The target is a PABC domain-containing protein from Coregonus sp. 'balchen'.

Target sequence: MPQKTSQQEMNALFQVHMQQLAVCQTLYLLIHTTHPSLAPEITGMIVELENSELLPMLESPQTLPTKVEDASAVYEAHVAQAKTPAPIA

Starting minibinder sequence: EPSLAMRHFNAVLDIIREAIRQKGLEDSDLARRLDSLAERIEADPYPGMGEHIRELQELYDEVVAQN

Modelled complex:
Amino acid sequence: MPQKTSQQEMNALFQVHMQQLAVCQTLYLLIHTTHPSLAPEITGMIVELENSELLPMLESPQTLPTKVEDASAVYEAHVAQAKTPAPIA
Amino acid sequence: EPSLAMRHFNAVLDIIREAIRQKGLEDSDLARRLDSLAERIEADPYPGMGEHIRELQELYDEVVAQN
């Protein structure tokens, strides 16, 4: 907005961002249940996904655990790669 | 670059700060509570995220209710 944001515009923007934070919280809580020490790192990887992947994942309880395990494996392979040249078979 | 969660937190903080400025509340307890919350969010955004969200909602509601 060019000059000053109205109360109505601020309310709408506030709601949008708060809804996105609720999405991030849901992800973090689910990840923390299975990967408590790596939850911030795994959440950070998953929330960088495009909305086309993120929204379906959150709407389907079955899809999210699979994506969390995939992200955890990628993170762990990344850490192993820092120590060896061939991290994954 | 900040995480997506931090980008959304920062956007919300900016909105509340603008609401505070429009109400002339820069020297209020509400402004001090927001600054304290912003520091806690930056220090530890994920473990306390649910509490951060609740506090942001409460602060915004209180600021908007000011006349």

All structures and binding effects described here are computed predictions, and none has been measured.

How does the starting binder fare with lysine in place of Ala11 and methionine in place of Ile53? Ala11 rests on the target's His17, and Ile53, in the binder's third helix, on its Leu21 and Gln25.

Prediction: The variant comes out about level, so the starting design remains the parent sequence, the best so far. Met53 also reaches the target's Met18 and Ala22, but binder Leu56 loses Met18, so the gain may be offset.

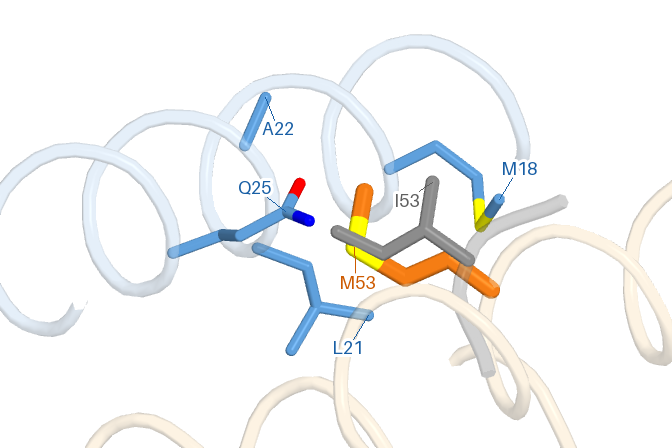
Methionine in place of Ile53 near target Met18, Leu21, Ala22 and Gln25, with the old side chain gray, the new one orange and target residues blue. Dashes in these pictures mark polar contacts in a single prediction; the discussion ignores those that don't recur across predictions.

What happens with leucine in place of Ala5 and glycine in place of Asp27? Ala5, in the first helix, touches the target's Cys24, while Asp27 lies in a loop with no lasting target contact.

Prediction: This variant comes out ahead and becomes the parent sequence. Leu5 keeps Cys24, and the backbone of binder Leu4 gains a hydrogen bond to target Glu48. Leucine may fill the space better, though a contribution from Gly27 cannot be excluded.

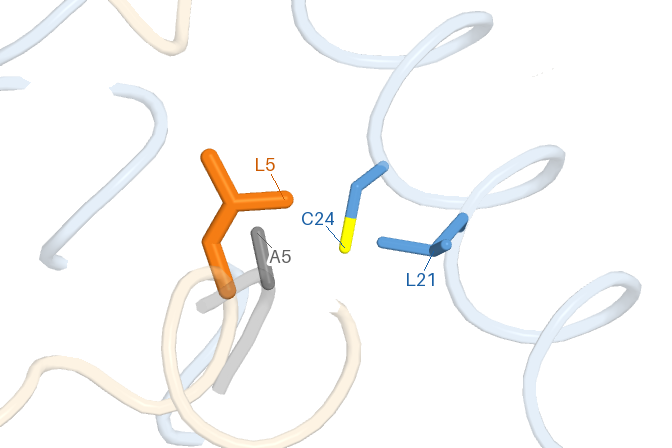
Leucine in place of Ala5, beside target Leu21 and Cys24.

What about lysine in place of Met49 and leucine in place of Ile53? Met49 lies against the target's Cys24, Gln25 and Tyr28, and Ile53 against its Leu21 and Gln25.

Prediction: The pair falls behind and is dropped. Leu53 meets target Met18, Leu21 and Ala22, but Lys49 retains only Tyr28. A charged group probably suits this largely nonpolar patch less well than methionine does.

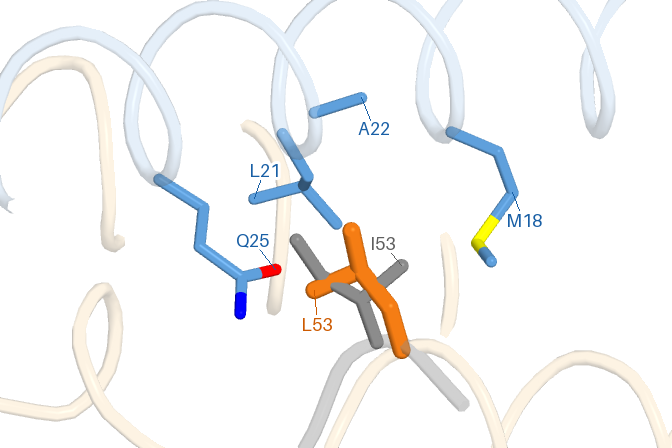
Leucine in place of Ile53, with target Met18, Leu21, Ala22 and Gln25.

How do isoleucine in place of Glu18 and glutamate in place of Tyr46 compare? Glu18 touches the target's Met10, and Tyr46 extends from a loop to its Tyr28, Pro40 and Thr43.

Prediction: They come out behind, and the parent sequence stands. Ile18 only grazes Met10, and Glu46 only grazes Tyr28. Exchanging a broad ring for a charge plausibly costs packing, although either swap could be responsible.

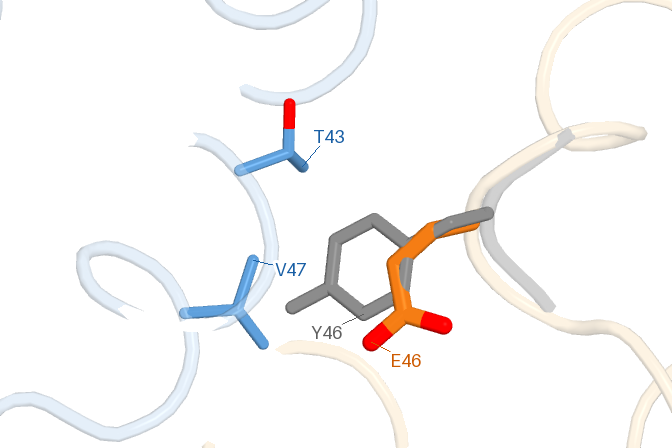
Glutamate in place of Tyr46 near target Thr43 and Val47, with the old binder overlaid on the new pose.

What follows from lysine in place of His8 and leucine in place of Ile53? His8 hydrogen-bonds to the target's His17 and touches Gln20 and Leu21, while Ile53 meets Leu21 and Gln25.

Prediction: The variant moves ahead, and both swaps enter the parent sequence. Lys8 hydrogen-bonds to target Gln20 and Asn51 and lies along Leu21 and Leu54, while Leu53 adds Met18. Lysine's nonpolar stem and charged tip seem well matched to this mixed site. Leu53 was also in a variant that fell behind, so it does not guarantee a gain.

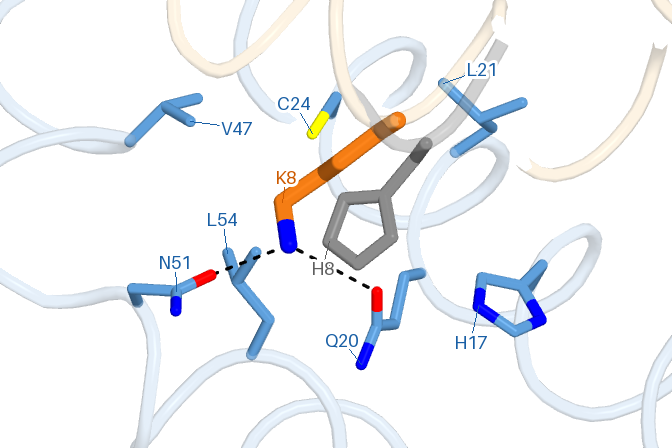
Lysine in place of His8, among target His17, Gln20, Leu21, Asn51 and Leu54.

What is the effect of lysine in place of Glu18 and phenylalanine in place of Leu53? Glu18 contacts the target's Met10, and Leu53 its Met18, Leu21 and Gln25.

Prediction: This pair lands far behind and is discarded. Lys18 keeps Met10, and Phe53 trades Gln25 for Ala22. Binder residues 4, 8 and 22 each lose a hydrogen bond, suggesting that the bulky ring or the reversed charge shifts the fit.

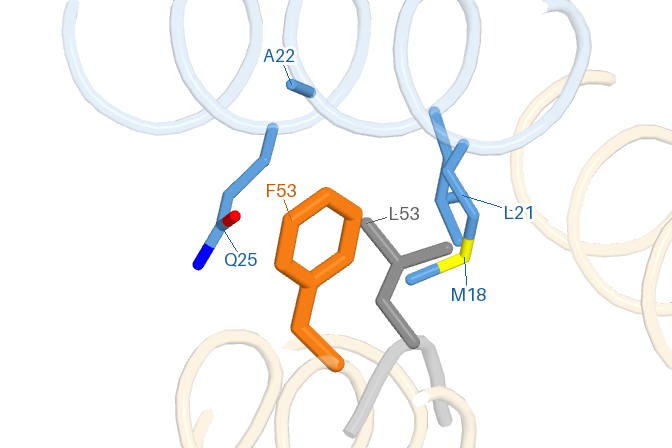
Phenylalanine in place of Leu53, facing target Met18, Leu21, Ala22 and Gln25.

How does the binder do with methionine in place of Lys8 and asparagine in place of Gly50? Lys8 bonds to the target's Gln20 and Asn51, whereas Gly50 just brushes its Gln25.

Prediction: It comes out far behind, leaving the parent sequence unchanged. Asn50 gains a hydrogen bond to Gln25, but Met8 only rests against target Gln20, Leu21 and Cys24. Losing lysine's polar tip is a likely cost, and Asn50 may also crowd the interface.

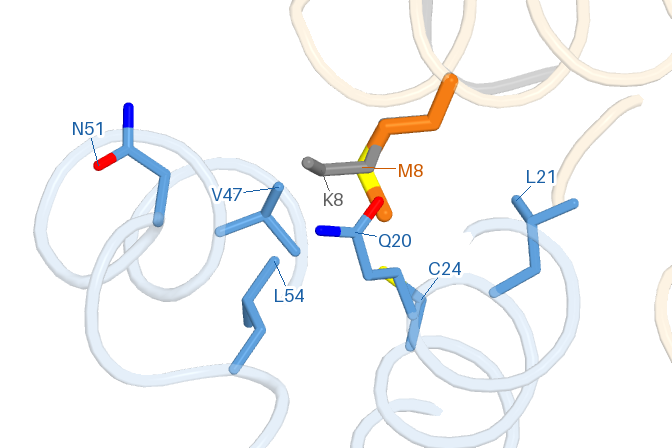
Methionine in place of Lys8, with target Gln20, Leu21, Cys24 and Asn51.

What comes of alanine in place of Val12 and valine in place of Ala19? Val12 sits among the target's Phe14, His17, Met18 and Leu21, and Ala19 scarcely reaches its Met10.

Prediction: The result is about level, and neither swap is kept. Ala12 retains only Phe14, while Val19 settles against Met10. The loss and gain may cancel, or both may matter little.

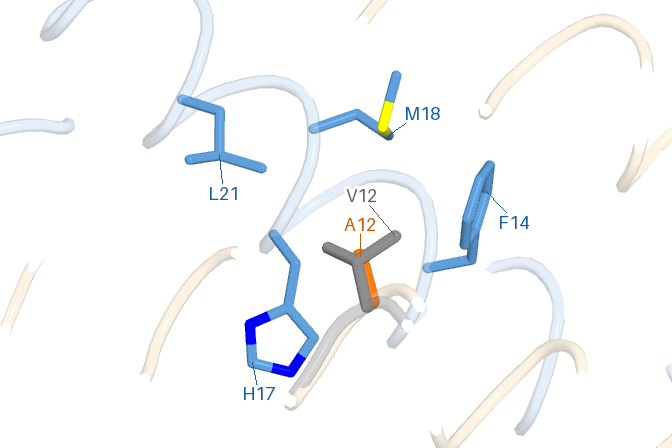
Alanine in place of Val12, near target Phe14, His17, Met18 and Leu21.

What about glutamine in place of Glu18 and alanine in place of Tyr60? Glu18 touches the target's Met10. Tyr60, in the third helix, hydrogen-bonds to its Gln7 and Asn11 and leans on Phe14.

Prediction: The variant comes out behind and is set aside. Gln18 keeps Met10, but Ala60 holds only Phe14. Binder Leu4 also moves from target Val47 and Glu48 toward Gly44 and Met45, hinting that the swaps let the binder slide.

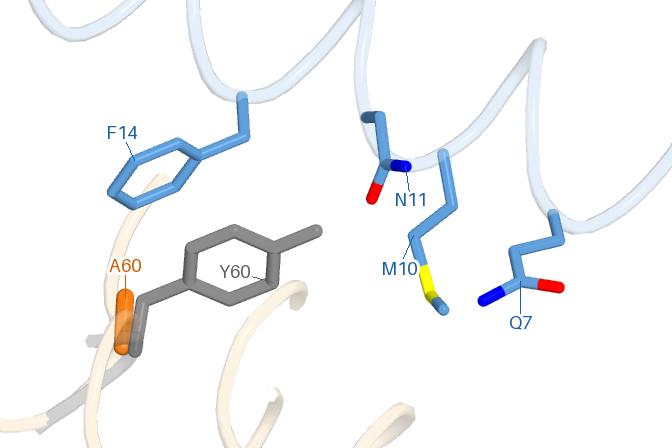
Alanine in place of Tyr60, with target Gln7, Met10, Asn11 and Phe14.

What happens with lysine in place of Leu4 and tyrosine in place of Val12? Leu4 lies on the target's Val47, Glu48 and Asn51, and Val12 on its Phe14, His17, Met18 and Leu21.

Prediction: The variant finishes far behind and is dropped. The model cannot place it reliably, so no contacts explain the result. Tyrosine may be too large for this surrounded position, or lysine may be unwelcome beside Val47.

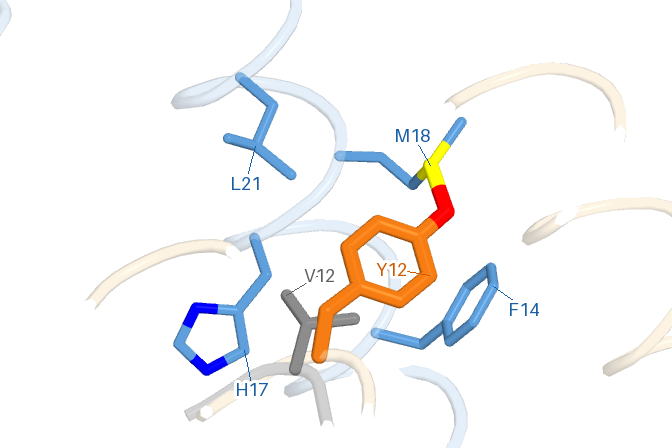
Tyrosine in place of Val12, with target Phe14, His17, Met18 and Leu21.

How do methionine in place of Leu4 and glutamate in place of Pro47 fare? Leu4 contacts the target's Val47, Glu48 and Asn51, and the binder's loop residue Pro47 skims target Tyr28.

Prediction: Together they come out ahead, giving a new parent sequence. Both keep the same partners, while binder Met49 regains target Tyr28 and binder Gln22 loses a hydrogen bond. These small shifts do not clearly explain the gain.

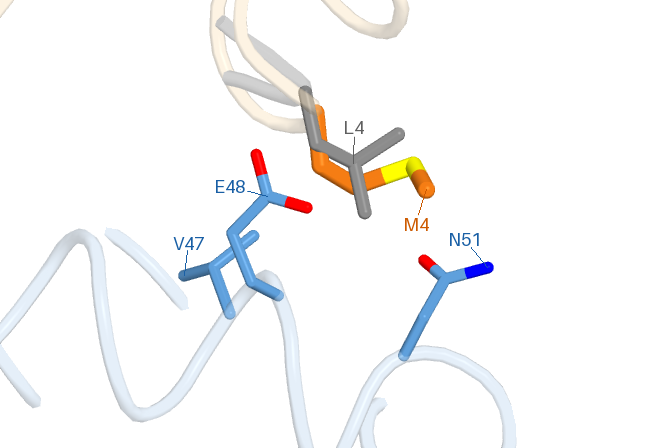
Methionine in place of Leu4, against target Val47, Glu48 and Asn51.

What follows from glutamine in place of Leu5 and phenylalanine in place of Tyr60? Leu5 covers the target's Cys24, and Tyr60 bonds to its Gln7 and Asn11 beside Phe14.

Prediction: The pair ends up far behind and is not retained. Gln5 leaves Cys24 and only skims target Val47. Phe60 touches target Met10, Asn11 and Phe14 but has no hydroxyl for hydrogen bonding. Each swap plausibly mismatches its site, one too polar and the other too nonpolar.

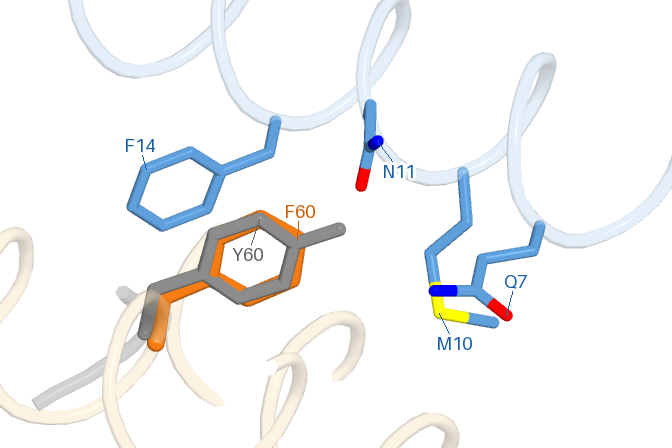
Phenylalanine in place of Tyr60, near target Gln7, Met10, Asn11 and Phe14.

What is the effect of alanine in place of Ser3 and glutamate in place of Gln22? Ser3 lightly touches the target's Glu48, and Gln22 its Met10.

Prediction: The variant draws about level, so the parent sequence stays. Ala3 still just reaches Glu48, and Glu22 brushes target Ser6 and Met10. Both positions are probably too peripheral for these swaps to matter much.

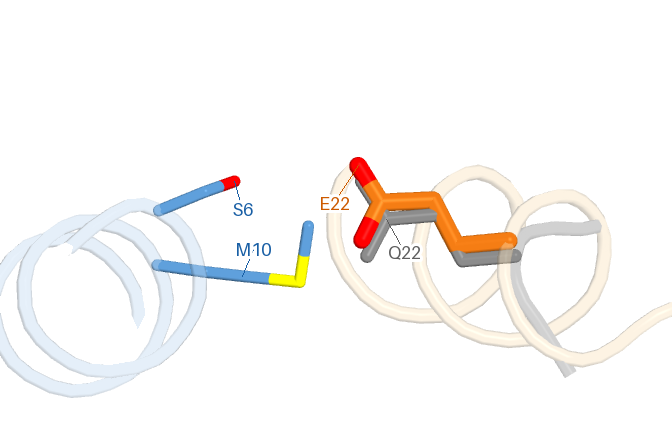
Glutamate in place of Gln22, beside target Ser6 and Met10.

How does the binder do with leucine in place of Tyr46 and asparagine in place of Tyr60? Tyr46 contacts the target's Tyr28, Pro40 and Thr43 and bonds to the Pro40 backbone. Tyr60 bonds to its Gln7 and Asn11 and touches Phe14.

Prediction: It comes out about even and is not carried forward. Leu46 keeps all three packing partners, and Asn60 keeps only Phe14. Neither tyrosine's hydrogen bonds therefore appear essential. Asparagine may be tolerated because its neighbourhood is partly polar.

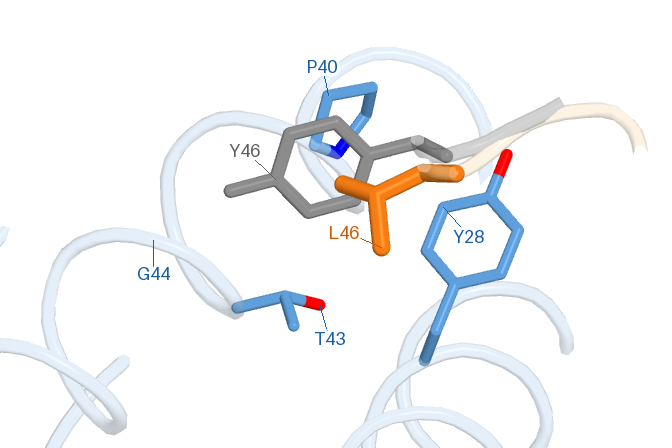
Leucine in place of Tyr46, with target Tyr28, Pro40, Thr43 and Gly44.

What comes of valine in place of Leu53 and isoleucine in place of Tyr60? Leu53 fits against the target's Met18, Leu21 and Gln25, and Tyr60 against its Gln7, Asn11 and Phe14.

Prediction: These swaps fall far behind, and both are dropped. Val53 hardly reaches its three partners, and Ile60 touches Phe14 and Met18 without hydrogen bonding. Valine is probably too short, and isoleucine may be too nonpolar for position 60.

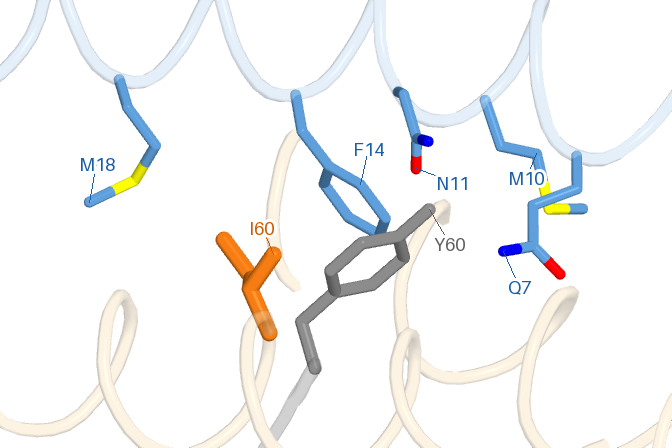
Isoleucine in place of Tyr60, near target Gln7, Asn11, Phe14 and Met18.

What about lysine in place of Ala19 and phenylalanine in place of Leu53? Ala19 grazes the target's Met10, and Leu53 meets its Met18, Leu21 and Gln25.

Prediction: The variant comes out behind, and the parent sequence holds. Lys19 rests on Met10, and Phe53 again trades Gln25 for Ala22. Farther along the helix, binder Tyr60 and Val64 lose contacts. Both Phe53 variants trail, which suggests the ring is too bulky, though it never appears alone.

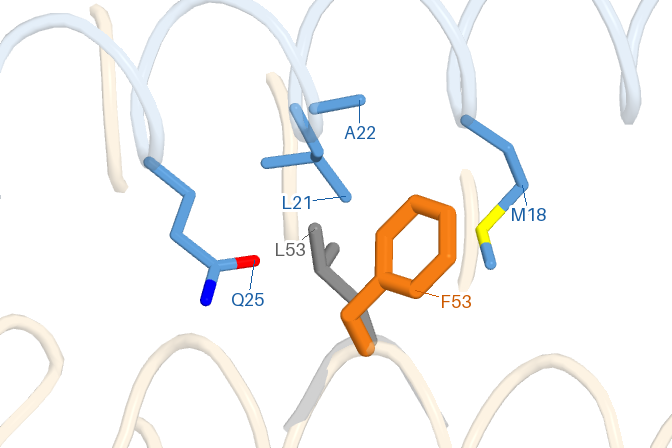
Phenylalanine in place of Leu53, among target Met18, Leu21, Ala22 and Gln25.

What happens with alanine in place of Lys8 and phenylalanine in place of Tyr46? Lys8 bonds to the target's Gln20 and Asn51 and touches Leu21 and Leu54. Tyr46 sits against its Tyr28, Pro40 and Thr43.

Prediction: This variant falls behind and is discarded. Ala8 keeps only Leu21, despite which binder Arg7 gains a salt bridge to target Glu48. Phe46 preserves the packing but loses the bond to Pro40. The level Leu46 variant lacked that bond too, so removing lysine is the likelier cost.

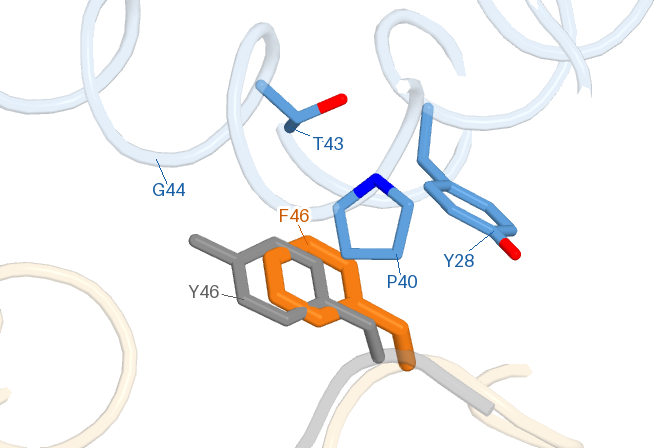
Phenylalanine in place of Tyr46, beside target Tyr28, Pro40, Thr43 and Gly44.

The best design overall carries Met4, Leu5, Lys8, Gly27, Glu47 and Leu53. It comes out far ahead of the start in the prediction, with a confidently modelled interface.

Final sequence: EPSMLMRKFNAVLDIIREAIRQKGLEGSDLARRLDSLAERIEADPYEGMGEHLRELQELYDEVVAQN

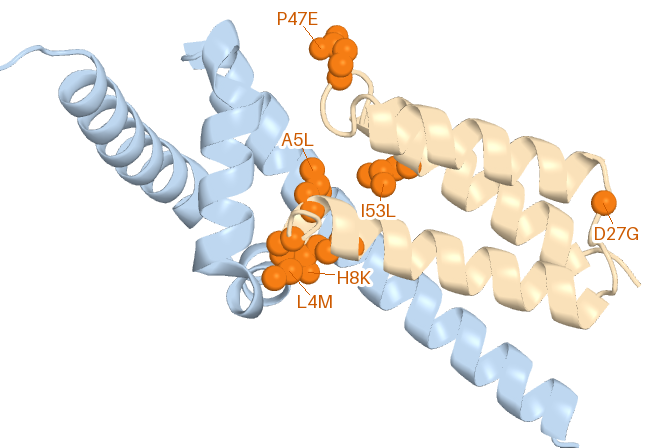
The final complex, with the target pale blue, the binder pale orange and side chains that differ from the start as orange spheres.

Although every swap was tried in a pair, the predictions favor a consistent pattern: moderately sized nonpolar side chains on the binder's first and third helices, with a few polar groups. They favor methionine at binder position 4 against target Val47, leucine at 5 and methionine at 49 around Cys24, and leucine at 53 against Met18 and Leu21. A small residue at 12, alongside Ile15 and Ile16, covers target Phe14. Lysine at 8 links target Gln20 and Asn51. Position 46 takes tyrosine or leucine against target Tyr28, Pro40 and Thr43, and position 60 takes tyrosine, with asparagine tolerated.

The predictions argue against aromatic bulk at 12 or 53, valine at 53, glutamine at 5, charges at 4, 46 or 49, and purely nonpolar side chains at 8 or 60. They also favor keeping Glu18, since every variant that replaced it came out behind.